# A nanobody against a DUF4440 domain-containing protein

A tryptophan on a loop of this bacterial DUF4440 domain-containing protein is surrounded by framework and CDR side chains of the starting nanobody, our binder. All structures and effects on binding here come from computer modelling rather than measurement.

Target: MTKMPWRHSIPNTRRRSKTTISPSWIVSWPILADDFALVTGLGKTYTKTDLLNEARSKRTVYEHQEDSAQKVRVWGDTAVVTALLWAKGTEEGKPFDYKLWFSDTYVRTPAGWRYVFGQASTRLPKAP

Starting nanobody: QVQLQESGGGLVQAGGSLRLTCALSERPISRYVLGWFRQPPGKEREFVASLNAALGYAHYTDSVKGRFTISRDNAENTLYLQMNSLKTEDTAVYYCAARLVLVGDNPRIYVYWGQGTQVTVSS

Here is the predicted structure of the unmutated complex.
């Protein structure tokens, strides 16, 4: 849900949100499995290393990243979270504003839960 | 978008206890991985504790294990940090933070931050 009656322009700004997480925070929050994979709707695969590198790059600046319709399913030591994501922002100066469905898989180990796998759909068509 | 506001900071003697509160508004707390971070004087912001509100699990940095407890109240839409056995090195500005459980098809993480609350532990 966006509500951006800003004084400043949407495209790149403005909220002075310097919210990039340092690499140490990604390891602590959430804890990714060493063999973590995120597969996008177009078939691109991101590894744990890729996620850490993206956190450093500042190429993507989000204005919004919100979800809805969240469901959690648990089977023993395995959990899957699904939700509808809305993401809005810029990537290298180019705006984006889209929704997609995603799922994340977690596995519980003796040391705690680990985020092991994510799957995103293709981006949905714009709402009618 | 989710809004976060911390409260409950203050001055406390070493060995004492303090409970921080983070009120979330606009969005349900259950949609986020929640965290407490702190920035000691002259140092970078560092991780303290996290809670995956959807799955209900917590993780702590080693220096606070056994002393700090992260928890939430879904009905009050509120995150807490109970800090016991406080030490002078726990002195910092404490921030609550929220991010979505998932990163979507772009791996960059977006974090919503509160404004911070000062905790000062005197010897």
């Amino acid at each position: 849900m966006t509500k951006m009656p800003w004084r400043h322009s949407i495209p790149n700004t403005r909220r002075r949100s310097k919210t990039t997480i340092s690499p140490s925070w990604i390891v602590s929050w959430p804890i990714l499995a060493d063999d973590f994979a995120l597969v996008t709707g177009l078939g691109k695969t991101y590894t744990k290393t890729d996620l850490l590198n993206e956190a450093r790059s500042k190429r993507t600046v989000y204005e919004h990243q919100e979800d809805s319709a969240q469901k959690v399913r648990v089977w023993g030591d395995t959990a899957v979270v699904t939700a509808l994501l809305w993401a809005k922002g810029t990537e290298e100066g180019k705006p984006f504003d889209y929704k997609l469905w995603f799922s994340d898989t977690y596995v519980r180990t003796p040391a705690g839960w680990r985020y092991v796998f994510g799957q995103a759909s293709t981006r949905l068509p714009k709402a009618p | 978008q989710v809004q976060l506001q911390e409260s409950g900071g203050g001055l406390v003697q070493a060995g004492g206890s303090l409970r921080l509160t983070c009120a979330l508004s606009e969005r349900p707390i259950s949609r986020y991985v929640l965290g407490w971070f702190r920035q000691p004087p002259g140092k970078e912001r560092e991780f303290v504790a996290s809670l995956n509100a959807a799955l209900g699990y917590a993780h702590y940095t080693d220096s606070v294990k056994g002393r700090f407890t992260i928890s939430r109240d879904n009905a009050e839409n509120t995150l807490y940090l109970q800090m016991n056995s406080l030490k002078t090195e726990d002195t910092a500005v404490y921030y609550c933070a929220a991010r979505l459980v998932l990163v979507g098809d772009n791996p960059r993480i977006y974090v919503y931050w509160g404004q911070g609350t000062q905790v000062t532990v005197s010897s």

Numbering runs sequentially along each chain, without an antibody scheme. Each round makes replacements in the parent sequence, the best nanobody so far.

## p.Val101Leu + p.Leu102Val + p.Asp105Glu

What do these conservative CDR3 replacements do? They are predicted to be neutral, so the parent sequence stays. Binder Leu101 and Val102 keep their predecessors' contacts, and the longer Glu105 still forms a salt bridge with target Arg123.

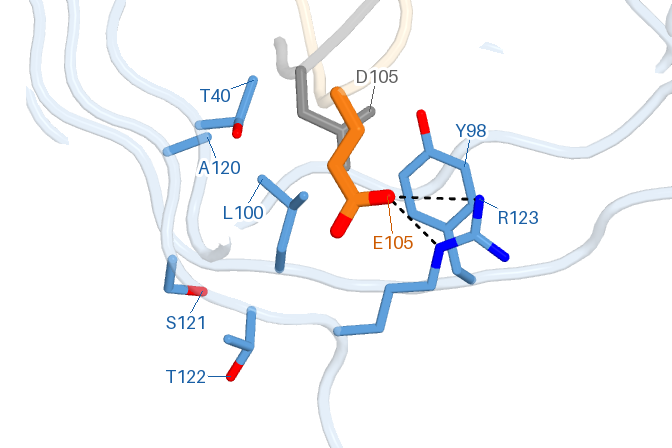
Binder p.Asp105Glu near target Tyr98, Leu100 and Arg123, with the old side chain gray, the new one orange and target residues blue. In every panel, a dashed line is a polar contact in that particular model; some don't hold up in repeat predictions, and the text doesn't count them.

## p.Val101His + p.Arg108Tyr + p.Val111Phe

How do aromatic rings fare in CDR3? Predicted affinity barely moves, and nothing is kept. Binder Tyr108 lacks the arginine's hydrogen bonds to the target backbone, while Phe111 adds target Trp25 to its Trp29 contact. His101 trades a hydrogen bond to target Tyr106 for contact with Val81. Gains and losses may cancel.

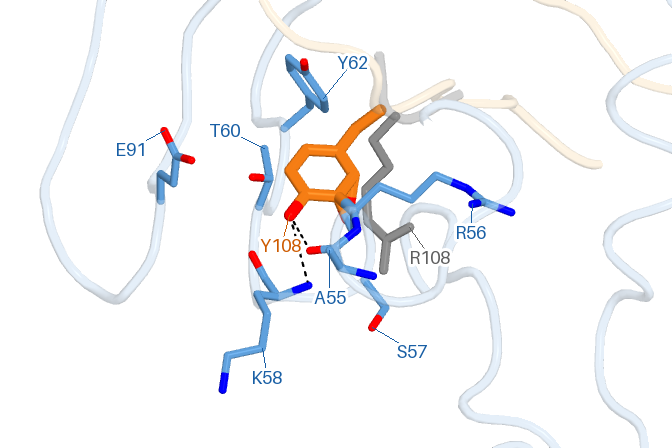
Binder p.Arg108Tyr beside target Ala55, Thr60 and Tyr62.

## p.Leu102Ser + p.Arg108Lys + p.Val111Leu

What about serine, lysine and leucine in this loop? The design ranks better and becomes the parent sequence. In a shifted pose, binder Ser102 hydrogen-bonds to target Asp104, Lys108 pairs with target Glu91, and Leu111 touches both target Trp25 and Trp29. Each suits its partners chemically, but their contributions cannot be separated.

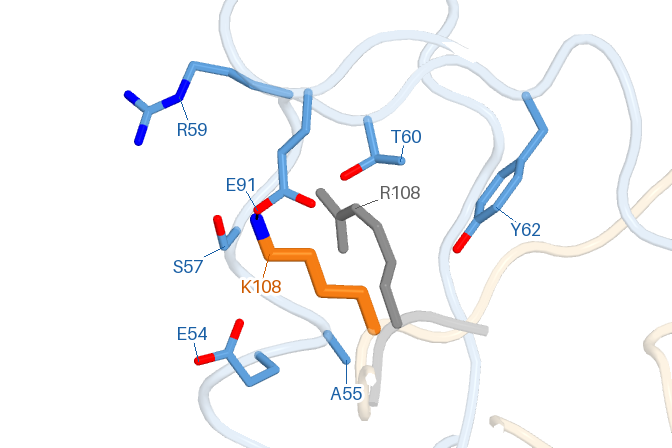
Binder p.Arg108Lys near target Glu54, Tyr62 and Glu91.

## p.Ser30Ala + p.Leu34Thr + p.Pro107Ser

What follows from changing CDR1 and CDR3 together? Predicted affinity falls sharply, and the replacements are dropped. No reliable pose emerges. In the parent sequence, binder Ser30 bonds through its backbone to target Gln70, Leu34 grazes target Trp29, and Pro107 rests against target Tyr46, Leu51 and Glu54. Losing proline's rigid, nonpolar ring is one possible cause.

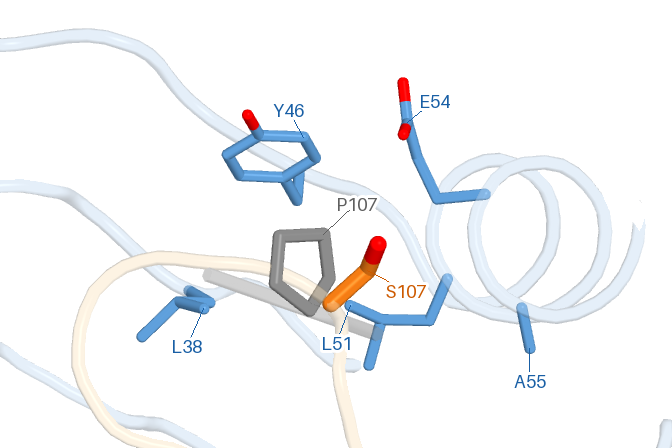
Binder p.Pro107Ser by target Tyr46, Leu51 and Glu54.

## p.Val101Asn + p.Ser102Arg + p.Ile109Val

How does a CDR3 with extra positive charge compare? It is inferior by the score and is set aside. The pose moves, binder Arg102 turns a hydrogen bond with target Asp104 into a salt bridge, Asn101 bonds to target Tyr106, and Val109 brushes target Gln65. These reasonable-looking contacts do not explain the decline.

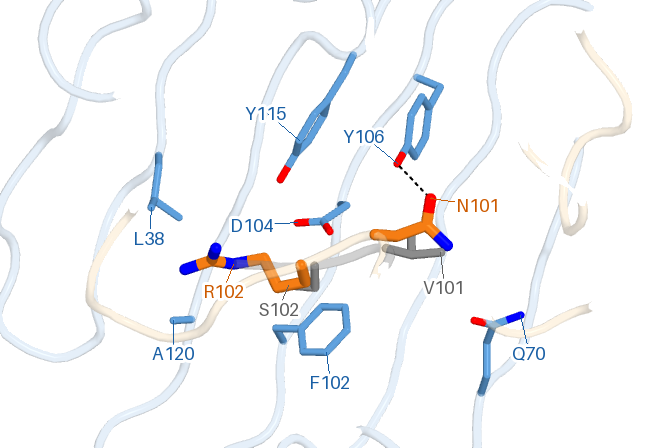
Binder p.Ser102Arg + p.Val101Asn near target Phe102, Asp104 and Tyr106.

## p.Arg99Leu + p.Leu100Phe + p.Ile109Val

And a CDR3 with less positive charge? This design is predicted to bind more tightly, and it is carried forward. Binder Arg99 and Ile109 had no stable contacts. After a pose shift, Leu99 lies against target Trp29 and Ile31, and Val109 meets target Leu51 and Leu52, with a backbone hydrogen bond to the former. Binder position 100 moves from target Gln65 and Glu66 to Tyr62.

Added hydrophobic packing plausibly outweighs binder Arg27's lost salt bridge to target Glu66. Val109 also appeared in the previous round, so it guarantees no gain.

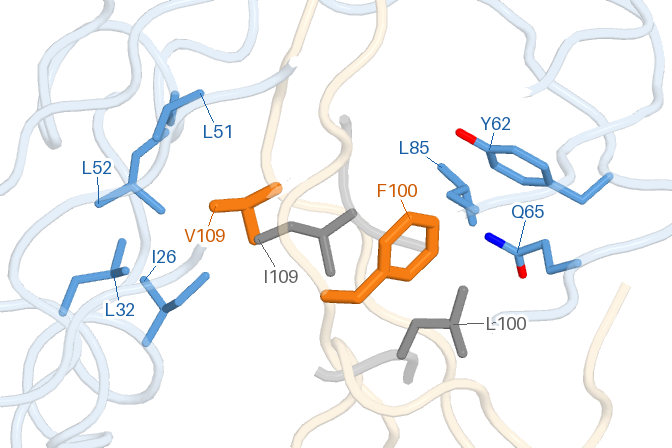
Binder p.Ile109Val + p.Leu100Phe among target Leu51, Leu52 and Tyr62.

## p.Ala54Gln + p.Val103Tyr

What do larger side chains in CDR2 and CDR3 bring? Predicted affinity rises, giving a new parent sequence with a shifted pose. Binder Gln54 keeps alanine's contact with target Val81 and adds hydrogen bonds to Asp104 and Tyr106.

Binder Tyr103 extends beyond valine's partners, target Leu38 and Leu100, to Phe102 and Gly118 through Ala120. It also hydrogen-bonds to target Asp104 and the backbone of Ser103 and Gln119. A ring tipped with a hydroxyl seems suited to this partly polar strand surface.

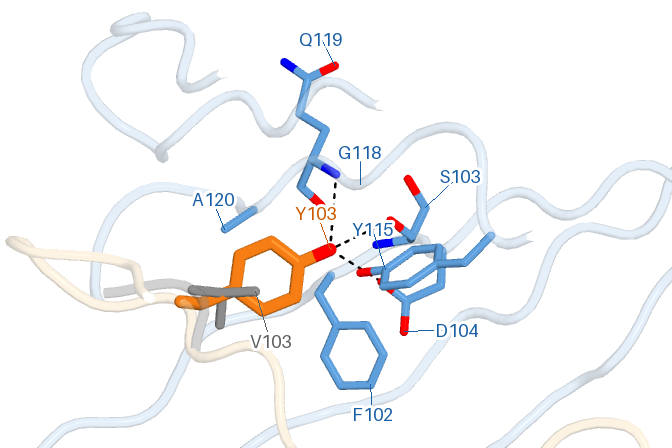
Binder p.Val103Tyr against target Phe102, Ser103, Asp104 and Gly118 through Ala120.

## p.Arg31Trp + p.Asn52Val + p.His59Asn

How do these CDR1 and CDR2 replacements perform? They are predicted to be strongly deleterious and are discarded. Binder Arg31 had lain on target Phe102, paired with Asp104 and bonded to Tyr115. In the altered pose, Trp31 sits by target His64 and Gln65 instead. Binder Val52 loses asparagine's hydrogen bond to target Tyr106, and Asn59 loses histidine's to the target Ala111 backbone. Any of these losses could matter.

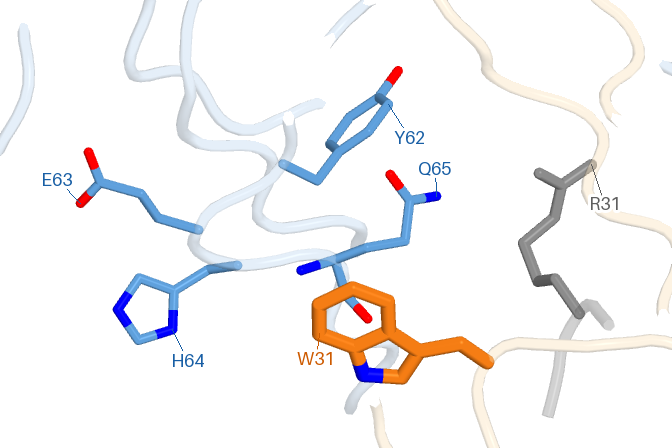
Binder p.Arg31Trp near target His64 and Gln65, with the old binder laid onto the new pose.

## p.Ala98Thr + p.Asp105Val + p.Pro107His

What happens with this CDR3 trio? It ranks far worse, so the parent sequence stands. The complex cannot be modelled with confidence. Binder Ala98 had no stable contact, but valine cannot reproduce Asp105's salt bridge to target Arg123. Histidine may also fit poorly where binder Pro107 nestled among target Leu38, Thr40, Tyr46 and Leu51.

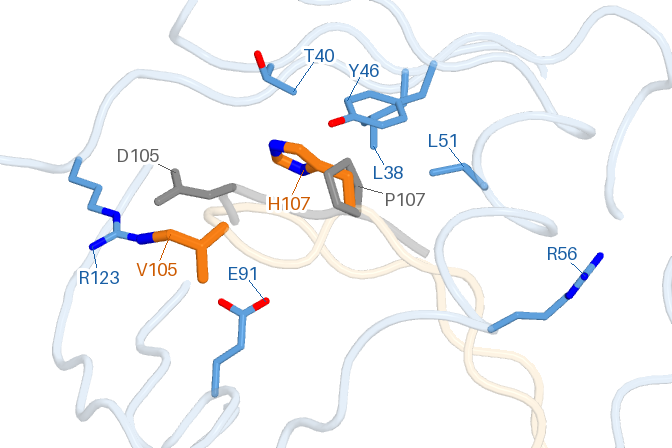
Binder p.Pro107His + p.Asp105Val near target Leu38, Tyr46, Leu51 and Arg123.

## p.Ile29Ser + p.Arg31Gly

What is the effect of smaller CDR1 residues? The nanobody is predicted to bind much more weakly, and neither is retained. Binder Ser29 stays beside target Gln65 and Glu66, as isoleucine did, but Gly31 has no side chain to reach target Phe102, Asp104 or Tyr115. That loss is the likelier cause.

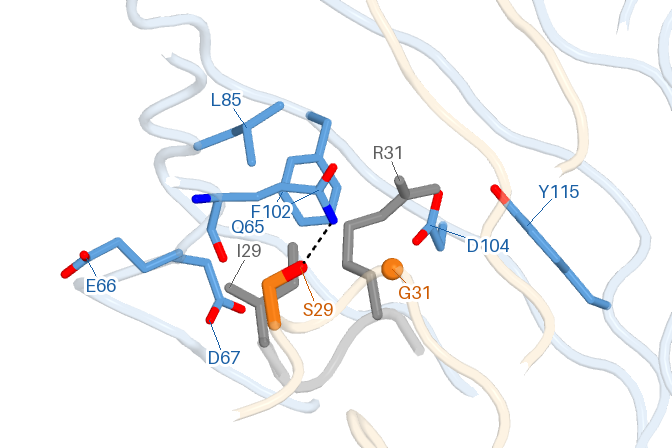
Binder p.Ile29Ser + p.Arg31Gly with target Gln65, Glu66, Phe102, Asp104 and Tyr115.

## p.Leu34Val + p.Tyr57Phe + p.Pro107Met

How does a nonpolar replacement in each CDR fare? The result is far inferior by the score and goes no further. With no trustworthy pose, only the old contacts are known: binder Leu34 skimmed target Trp29, Tyr57 lay on target Trp113, and Pro107 occupied its patch around target Tyr46. Every design replacing this proline loses its pose, suggesting that its shape matters, though other replacements always accompany it.

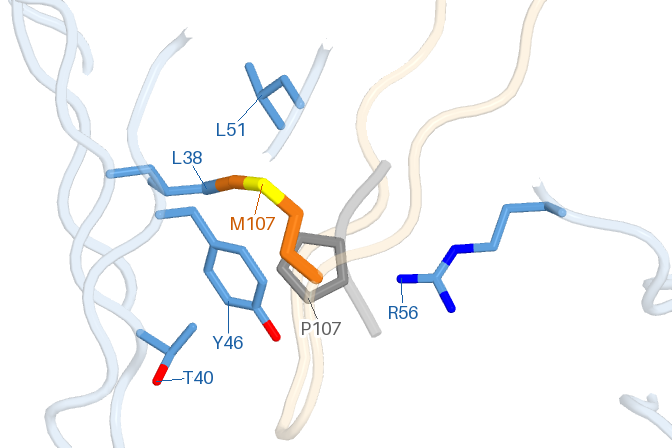
Binder p.Pro107Met among target Leu38, Thr40, Tyr46, Leu51 and Arg56.

## p.Gln54Ala + p.Ala58Thr + p.Tyr103Val

What if two earlier replacements are reversed and a threonine added to CDR2? Predicted affinity is essentially unchanged, and the parent sequence remains. Binder Ala54 and Val103 give up their predecessors' side-chain hydrogen bonds, but Ala54 still touches target Val81, and Val103 still meets target Leu38, Leu100 and Ala120. Binder position 58 makes no lasting contact either way. The contacts do not explain the tie, which casts doubt on how much Gln54 and Tyr103 contribute.

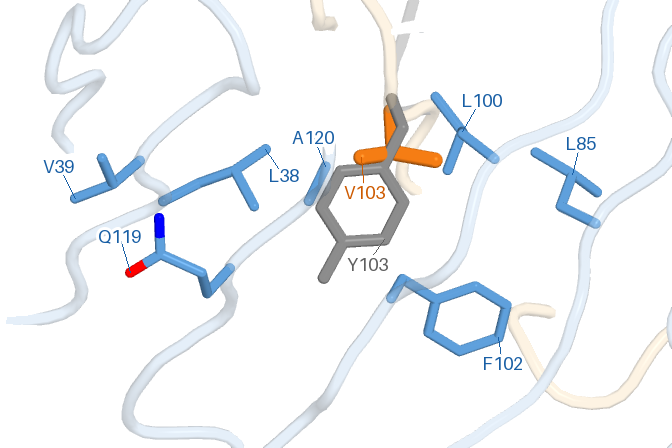
Binder p.Tyr103Val beside target Leu38, Leu100 and Ala120.

## p.Val101Leu + p.Asp105Glu

How do two replacements from the first round behave in this background? Predicted affinity falls steeply, and both are rejected. Binder Leu101 keeps target Tyr115 but exchanges Leu32 for Phe36 and Leu51. Glu105 touches target Leu42 and loses the Arg123 salt bridge. The earlier tolerance may have depended on the old pose or the accompanying Val102.

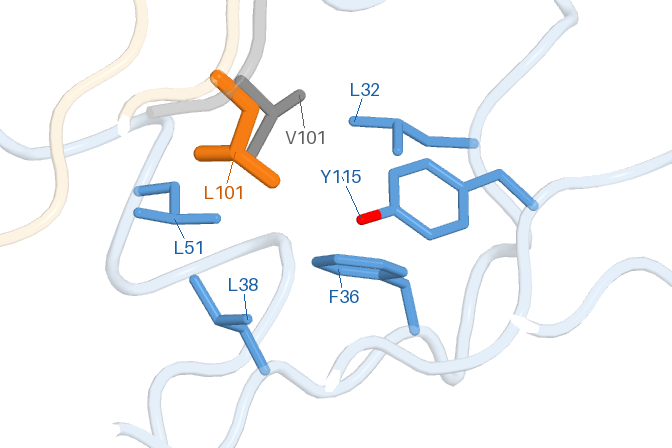
Binder p.Val101Leu among target Leu32, Phe36, Leu51 and Tyr115.

## p.Arg31His + p.Tyr57Asp

What do histidine in CDR1 and aspartate in CDR2 do? The pair is predicted to be highly deleterious and is not adopted. Binder His31 still touches target Phe102 and bonds to Asp67, but loses arginine's links to Asp104 and Tyr115, probably being too short and mostly uncharged. Binder Asp57 stays against target Trp113, gaining a bond to its backbone but lacking tyrosine's ring.

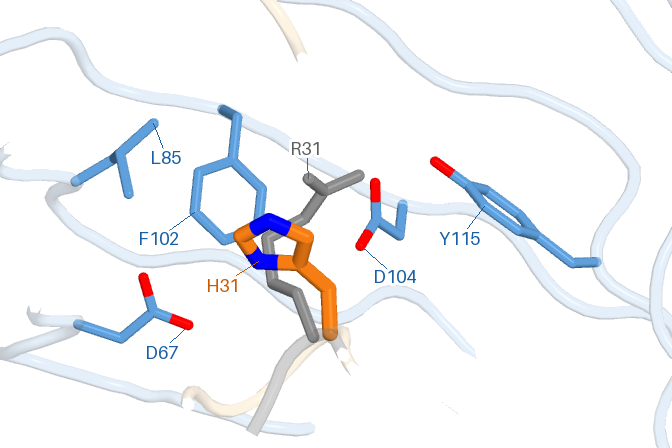
Binder p.Arg31His near target Asp67, Phe102, Asp104 and Tyr115.

## p.Ile29Ser + p.Tyr103Ser

How does a pair of serines compare? It ranks much worse, leaving the parent sequence in place. The pose shifts, with binder Ser29 only grazing target Gln65 through Asp67, and Ser103 barely reaching target Leu100 and Ala120. Since valine was tolerated at binder position 103, nonpolar packing may be what it needs, although Ser29 could also be responsible.

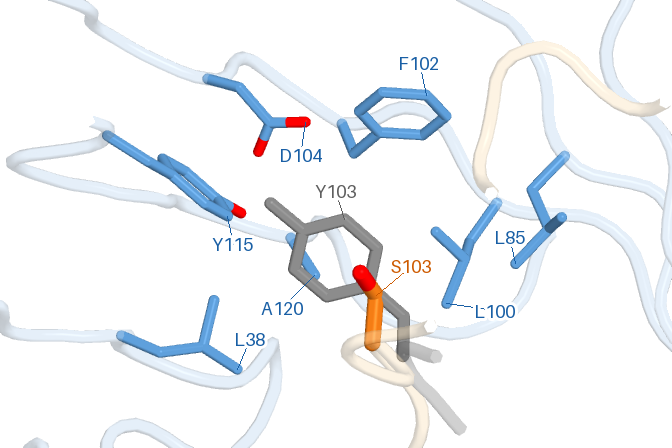
Binder p.Tyr103Ser near target Leu38, Leu100 and Ala120.

## What the target asks of a binder

The best design comes from round seven and ranks far better than the start, with a confidently modelled interface. It carries p.Ala54Gln + p.Arg99Leu + p.Leu100Phe + p.Leu102Ser + p.Val103Tyr + p.Arg108Lys + p.Ile109Val + p.Val111Leu.

Final nanobody: QVQLQESGGGLVQAGGSLRLTCALSERPISRYVLGWFRQPPGKEREFVASLNAQLGYAHYTDSVKGRFTISRDNAENTLYLQMNSLKTEDTAVYYCAALFVSYGDNPKVYLYWGQGTQVTVSS

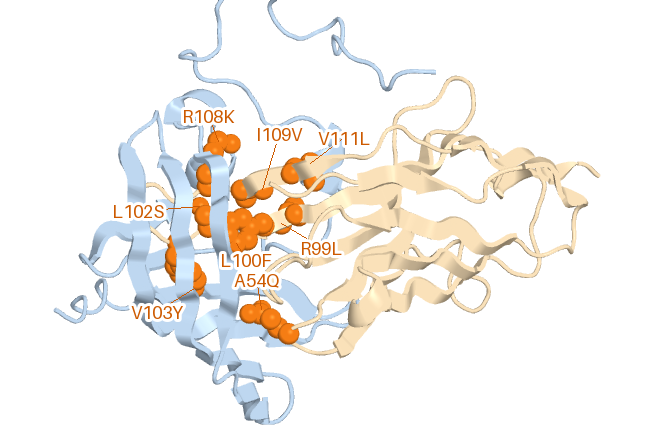
The final complex, with the target pale blue, the binder pale orange and side chains that differ from the start as orange spheres.

The predictions favor hydrophobic cover: binder Val33, Phe37 and Leu99 on target Trp29, binder Leu111 on target Trp25, binder Phe100 on target Tyr62, and binder Val109 on target Leu51 and Leu52. They also favor proline at binder position 107, against target Tyr46, and tyrosine or valine at 103, against target Leu38 and Leu100. The preferred charge pairs are binder Arg31 with target Asp104 and binder Asp105 with target Arg123.

No position was changed alone, so these preferences remain inferences. In the final pose, the predictions argue against replacing binder Arg31 or Pro107, shrinking binder positions 29 and 103 to serine, or lengthening binder Val101 and Asp105 together.